# Substitutions in a minibinder against a Mucilaginibacter viral A-type inclusion protein

A lone tryptophan marked the binding site on the target, a viral A-type inclusion protein from Mucilaginibacter. It lay on a largely helical surface where methionines and other aromatic residues mixed with charged side chains.

Target sequence: MKKILLAVITTSVLLGCNDAKKQQLQQEKHLLEDVIAVHDKVMANDEHLMKNKMVLDSMVKNIPTPAIKDSATVYLKLVDSADDAMGDWMHKFDAENKNKSHEEIMNYLGDQKKKIIVIEAQIDIAVKESNKYLSQFKK

Starting binder sequence: SGELDALIARLERVATENPDPRNDGPVLAVVKEIADRFPDDAYTAFKSLSPRNKNFAQRLWFRYQFEKA

This is the structural model for those sequences.
Amino acid sequence: MKKILLAVITTSVLLGCNDAKKQQLQQEKHLLEDVIAVHDKVMANDEHLMKNKMVLDSMVKNIPTPAIKDSATVYLKLVDSADDAMGDWMHKFDAENKNKSHEEIMNYLGDQKKKIIVIEAQIDIAVKESNKYLSQFKK
Amino acid sequence: SGELDALIARLERVATENPDPRNDGPVLAVVKEIADRFPDDAYTAFKSLSPRNKNFAQRLWFRYQFEKA
Repeated sequence: MKKILLAVITTSVLLGCNDAKKQQLQQEKHLLEDVIAVHDKVMANDEHLMKNKMVLDSMVKNIPTPAIKDSATVYLKLVDSADDAMGDWMHKFDAENKNKSHEEIMNYLGDQKKKIIVIEAQIDIAVKESNKYLSQFKK
Repeated sequence: SGELDALIARLERVATENPDPRNDGPVLAVVKEIADRFPDDAYTAFKSLSPRNKNFAQRLWFRYQFEKA
């Protein structure tokens, strides 16, 4: 009876630890998938940002009117800052999470999700403002 | 390095010739080679690409980091 009771307690503890670890890994995977989903949404808008950059670059280089060159430079800087924020975030992102506990991984991914959401808003603003600016030069 | 510069030039050409993101295999192959051979320099090197091809390469590079992890 004592040996059977001890074996039951030991088995229950091991099964509980395995279930908790599986739940932790699933939570980490789901949060990572959320981060990737925001990133992919942002990258879809970044193509429009890059098209506007090409037009603004051309305007700064080729239009002799000083006022237009100056205003196009302002919007070129806005667009470049947004693109740089996205690129820098991608470059710094730690996909491996080596030597991190579950709590450290969840905190890191949560923080990165907040950062990419801010970058999403920055890119959206840069696209909208550069579109508005460029619309006055429609032929 | 000269090897990295040559790979970036090849990446620019391959991405220009294969612009459809639904058929990204040729571009991804070059991105993977750069990322594997020059892991510390790849991101900076992509900045020398034309704006569209830079965006394309960076998206593929980011996705590749997950596949490695």

All structures and outcomes described here were computed, and none was measured. Each trial made one substitution in the binder and was compared with the best design so far.

## Trial 1: F62Y

F62Y added a hydroxyl to a ring on binder helix 4 that rested against target H39, W89, M90 and F93. In the prediction, the mutant looked like a large step backward, and it was dropped. It could not be placed reliably on the target, but the mostly nonpolar pocket may have had no good place for a hydroxyl.

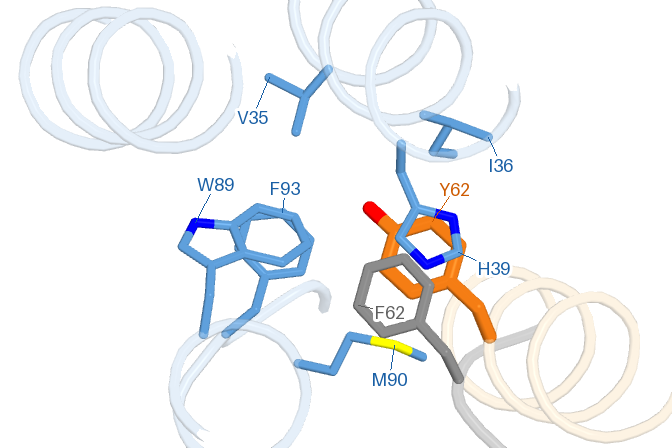
Binder F62Y beside target H39, W89, M90 and F93, with the old side chain in gray, the new one in orange and target residues in blue. Throughout, dashed lines are the polar contacts of just the one model drawn; a bond that most other predictions lack is treated as absent in the text.

## Trial 2: Q58E

Q58E put a negative charge on helix 4, where glutamine had touched target M90. Predicted binding was essentially unchanged, and Q58 stayed. The glutamate met target M43 and M90 but lay near target D46, so added packing may have offset charge repulsion.

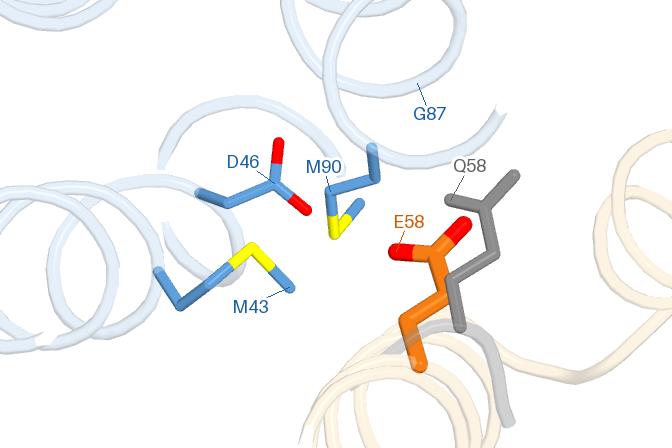
Binder Q58E with target M43, D46, G87 and M90.

## Trial 3: K54R

K54R replaced the helix 4 lysine that formed a salt bridge with target D83. The change was computed to be about neutral and was not kept. Arginine preserved the bridge and also touched target M50, suggesting that either long, positive side chain could serve.

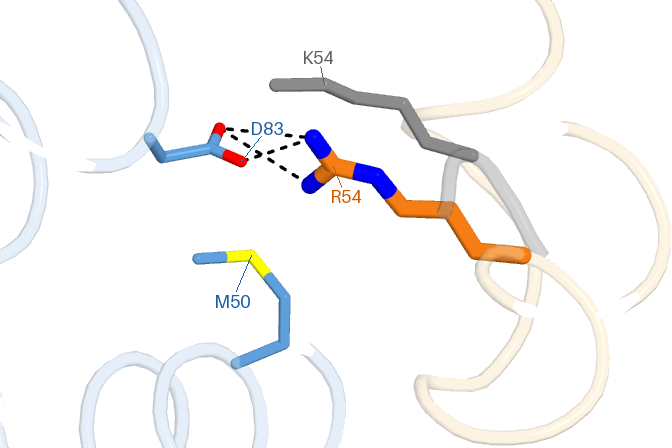
Binder K54R with target M50 and D83.

## Trial 4: N55Q

N55Q lengthened a helix 4 amide that was hydrogen-bonded to target D46. The modelled mutant looked no better or worse, so N55 remained. Glutamine bonded instead to the backbone of target M43 and lay against target M43 and M50, apparently an even exchange.

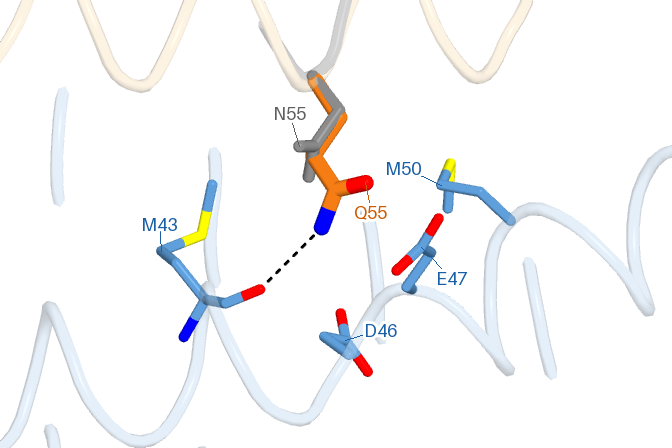
Binder N55Q with target M43, D46, E47 and M50.

## Trial 5: F66V

F66V shortened a side chain near the end of helix 4 that had spanned target L32, I36, F93 and A95. Predicted binding rose sharply, and this became the best design so far.

Valine touched only target I36, but contacts appeared farther along the helix: binder P51 met target K53, and binder R52 and R59 formed salt bridges with target E47. The smaller side chain may have let the whole helix settle more favorably, which would explain how giving up local packing could help.

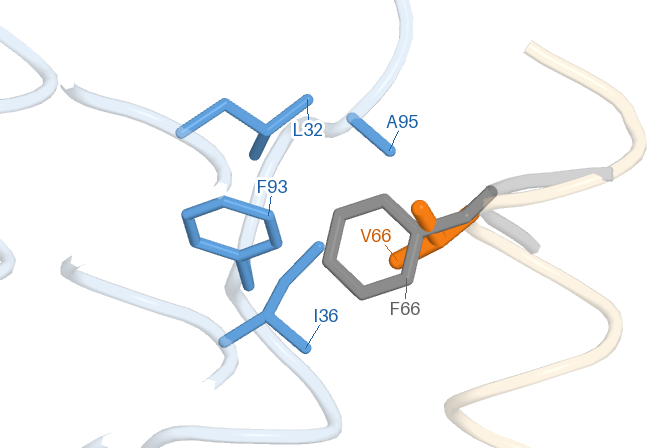
Binder F66V with target L32, I36, F93 and A95.

## Trial 6: F62Q

With V66 now in the binder, F62Q exchanged the ring lying among target H39, W89, M90 and F93 for an amide. The variant was predicted to be a much worse binder and was set aside. No dependable binding arrangement emerged, and a flexible polar group was presumably a poor replacement for a broad nonpolar face.

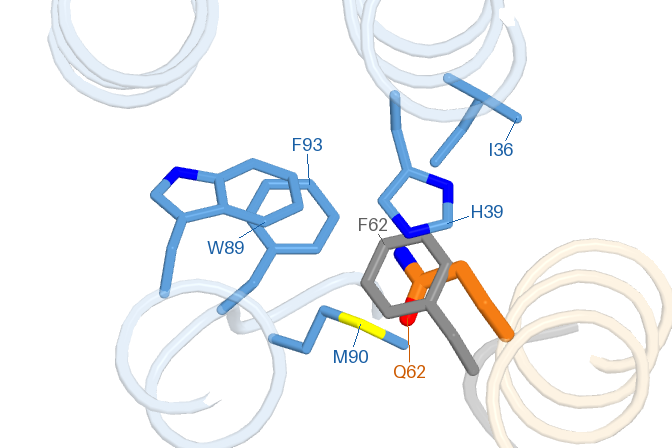
Binder F62Q with target I36, H39, W89, M90 and F93.

## Trial 7: F62R

F62R put arginine in place of the same ring, the neighbor of target W89 and F93. The mutant looked like a major setback in the prediction and was not retained. Its position on the target was uncertain, although the cost of moving a charge from water into a hydrophobic pocket offered a likely reason.

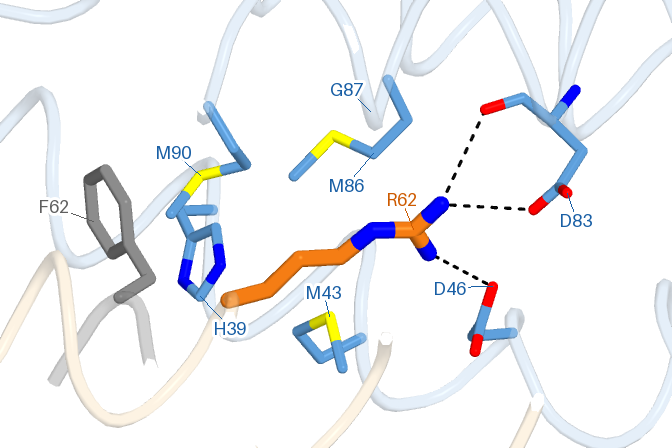
Binder F62R with target H39, M43, D46, D83 and M90.

## Trial 8: F62I

F62I offered a branched aliphatic side chain where phenylalanine had contacted target H39, W89, M90 and F93. The computed change in binding was a large decrease, so F62 stayed.

Isoleucine reached target I36, H39, W89 and F93 but missed M90. Elsewhere, binder K47 and K54 gained salt bridges to target D84 and D46, respectively, and binder P51 shifted from target K53 to K51. Binder R52 lost its bridge to target E47, and binder Y43 its bond to the backbone of target D88. Hydrophobicity alone seemed insufficient without the flat shape of the ring.

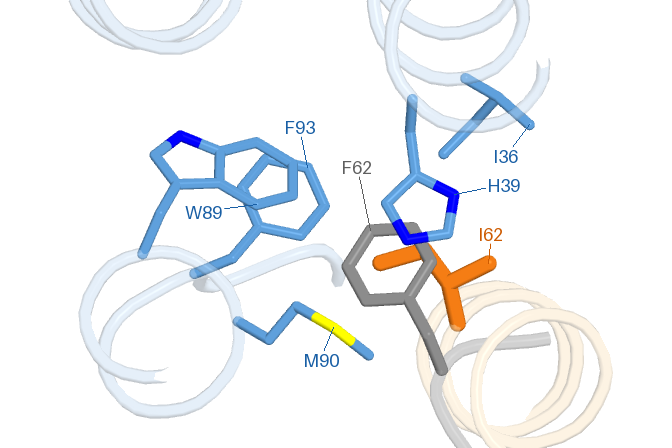
Binder F62I with target I36, H39, W89, M90 and F93.

## Trial 9: F62H

F62H substituted a smaller, more polar ring for the one enclosed by target H39, W89, M90 and F93. The result was expected to bind far less well and was discarded. The model gave no trustworthy placement, but the outcome suggested that aromatic character did not suffice when the ring carried nitrogens needing hydrogen-bond partners.

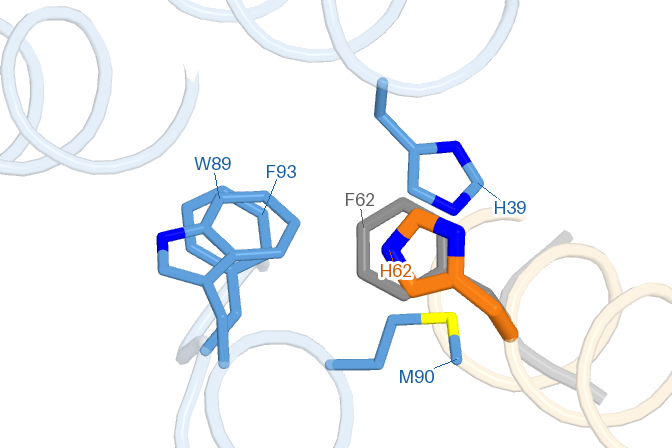
Binder F62H with target H39, W89, M90 and F93.

## Trial 10: K54E

K54E reversed the charge of the lysine paired with target D83. As modelled, the mutant looked like a long step backward, and lysine was kept. Glutamate touched target M50 and placed its negative charge near target D83. Binder K47 took up a bridge to that aspartate, but this apparently did not make up for turning attraction into repulsion at position 54.

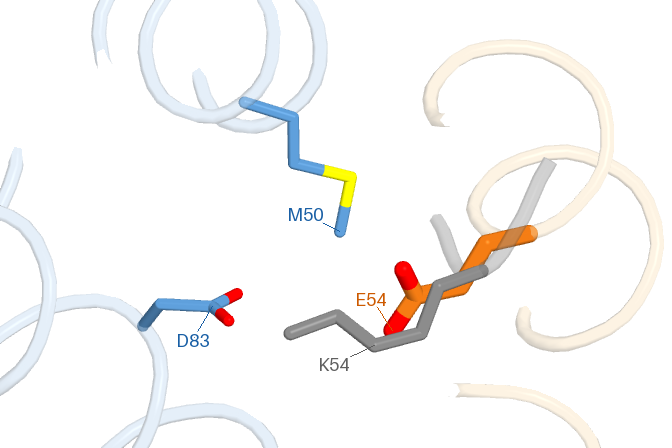
Binder K54E with target M50 and D83.

## Trial 11: F62K

F62K replaced the ring contacting target H39, W89, M90 and F93 with a flexible, positively charged chain. Predicted binding fell steeply, and the variant was dropped. No reliable complex was obtained. As with arginine, lost ring packing and a poorly accommodated charge were plausible causes.

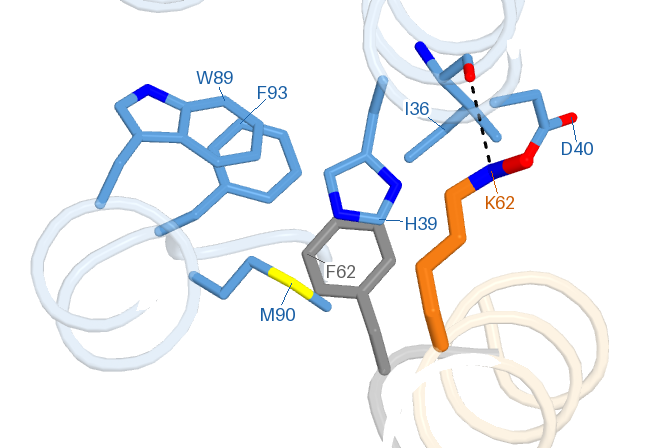
Binder F62K with target H39, D40, W89, M90 and F93.

## Trial 12: F62Y

F62Y was next made in the binder carrying V66, where phenylalanine still touched target H39, W89, M90 and F93. It was again predicted to be a far worse binder and was not adopted.

This time the tyrosine could be placed, and it retained all of those partners except target F93. Binder N55 gained contacts with target M50 and D83, but binder P51 left target M50 and M54, and binder R52 lost its bridge to target E47. Accommodating the hydroxyl may have displaced the helix.

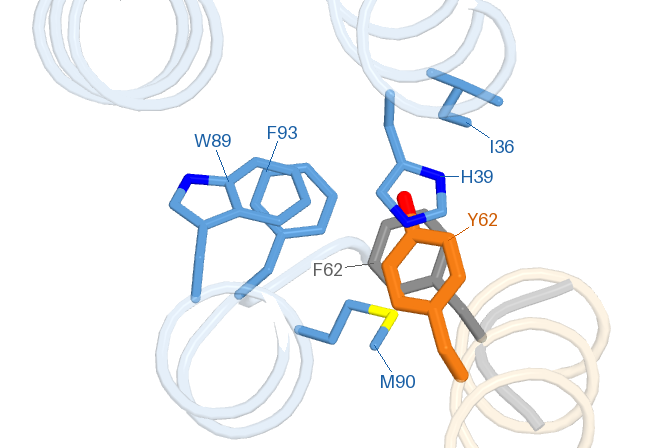
Binder F62Y with target I36, H39, W89, M90 and F93.

## Trial 13: V66M

V66M lengthened the helix 4 side chain whose only partner was target I36. The computed mutant looked like a substantial loss, so valine remained. Methionine lay against target F93 and A95 instead of I36. Phenylalanine had also reached those two residues and ranked far below valine, suggesting that a compact side chain suited this position better.

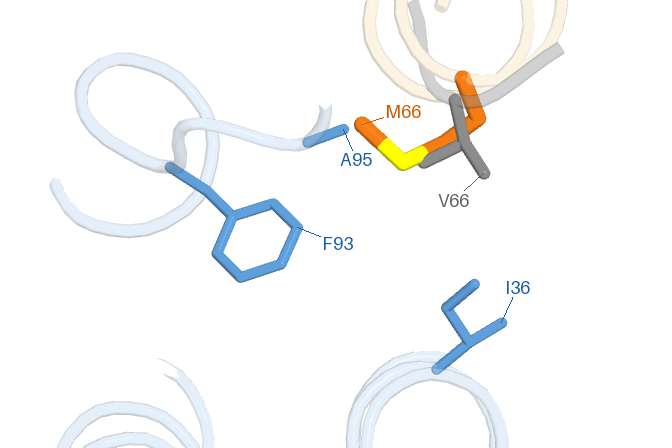
Binder V66M with target I36, F93 and A95.

## Trial 14: K54H

K54H exchanged the lysine bridging to target D83 for a shorter, mostly uncharged residue. The expected effect on binding was a marked decrease, and the substitution was rejected. Histidine only grazed target M50 and D83. Both binder salt bridges to target E47 disappeared, as did the bond from binder Y43 to the backbone of target D88. Together with the arginine and glutamate variants, this pointed to a need for both reach and positive charge.

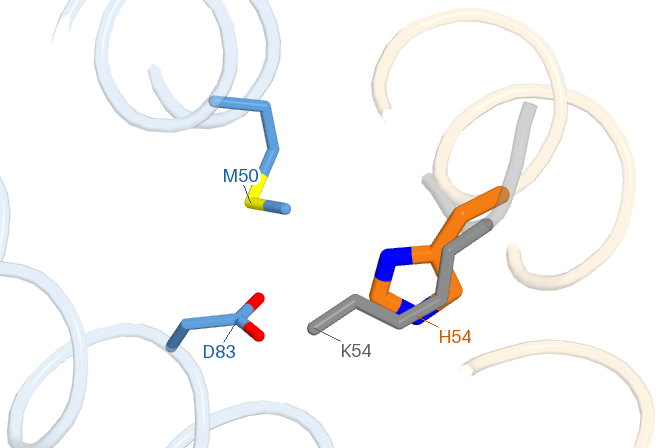
Binder K54H with target M50 and D83.

## Trial 15: A69K

A69K enlarged the binder's last residue, which sat in a loop against target A95 and E96. The variant was modelled as a worse binder, and alanine stayed. Lysine touched the same two residues without forming a salt bridge. Binder N55 gained target M50 but lost target E47 and its bond to the M43 backbone, while binder P51 lost target M50. The local contacts did not explain the decline, though these distant shifts may have contributed.

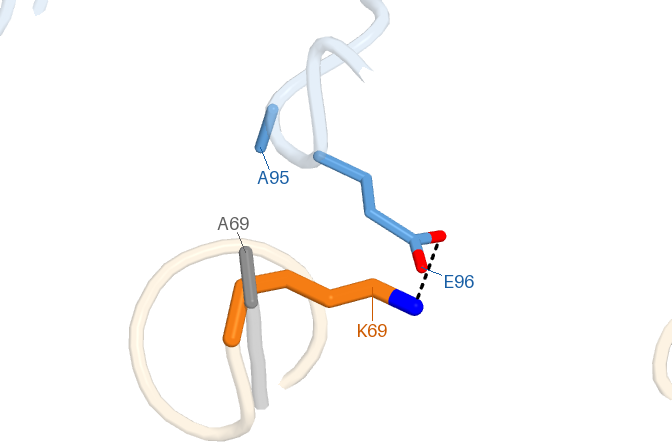
Binder A69K with target A95 and E96.

## Trial 16: F62S

F62S put a small polar residue in place of the ring that met target H39, W89, M90 and F93. The mutant looked much poorer in the prediction and was not carried forward. Its binding geometry remained unresolved, but serine was probably too small and too polar to fill the pocket.

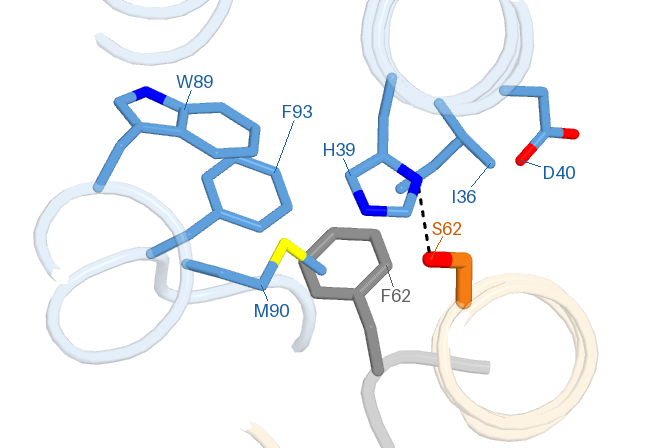
Binder F62S with target I36, H39, W89, M90 and F93.

## Trial 17: Y43F

Y43F removed the hydroxyl from a helix 3 tyrosine that lay on target G87 and H91 and hydrogen-bonded to the side chain and backbone of target D88. Predicted binding increased, making this the best design so far.

Phenylalanine gave up those bonds, kept target G87 and H91, and added target M90. Hydrogen bonds at an interface compete with bonds to water, so the extra nonpolar packing may have been worth more than the hydroxyl.

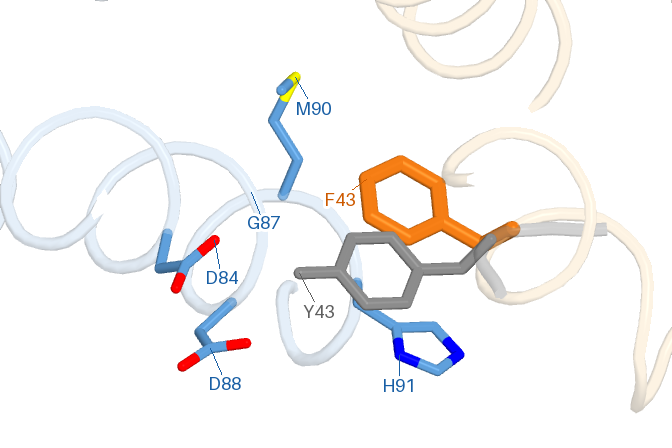
Binder Y43F with target G87, D88, M90 and H91.

## Trial 18: R52L

R52L replaced a helix 4 arginine that, in the binder carrying F43 and V66, only brushed target M50. The variant was predicted to be a better binder and was kept. Leucine nestled against target K51 and M54. The methionine and the hydrocarbon portion of the lysine probably offered a surface better suited to leucine than to a loosely engaged charge.

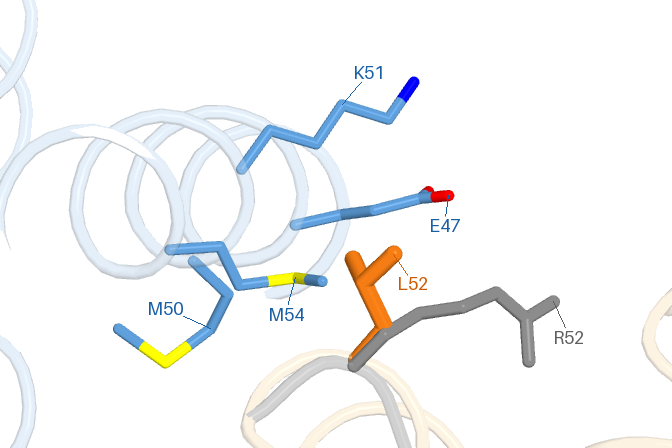
Binder R52L with target E47, M50, K51 and M54.

## The design combining Y43F, R52L and F66V

The best design overall carried Y43F, R52L and F66V. Its interface was modelled with confidence, and its predicted binding was far better than that of the start.

Final binder sequence: SGELDALIARLERVATENPDPRNDGPVLAVVKEIADRFPDDAFTAFKSLSPLNKNFAQRLWFRYQVEKA

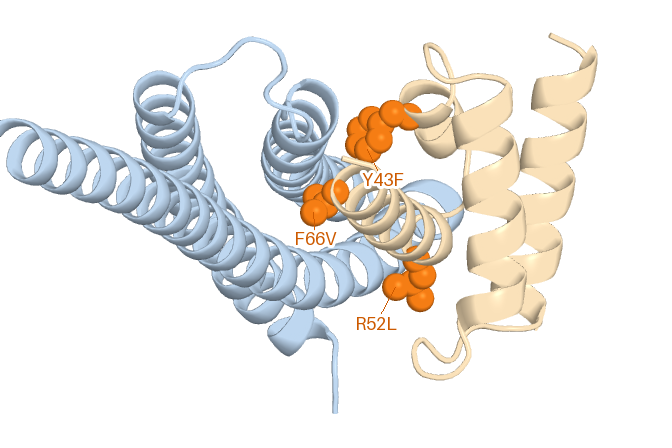
The whole final complex, with the target in pale blue, the binder in pale orange and the side chains that differ from the start as orange spheres.

## What the predictions favored for this target

The predictions favored an interface carried by binder helix 4, with phenylalanine at position 62 set among target H39, W89, M90 and F93. Every replacement tried there, whether aromatic, aliphatic, polar or charged, fared far worse. They also favored a long, positive side chain at binder position 54, opposite target D83: lysine and arginine were comparable, whereas glutamate and histidine were strongly disfavored.

Around these anchors, the preference was for nonpolar side chains of suitable size. These were valine at binder position 66 against target I36, phenylalanine at 43 against target G87, M90 and H91, and leucine at 52 against target K51 and M54. Binder positions 55 and 58 each tolerated the one polar replacement tried. Binder P51 and R59 also contacted the target, but their importance was not tested.

On these predictions, the changes to avoid were altering the ring at binder position 62, removing the positive charge at 54, adding bulk at 66 and placing lysine at 69.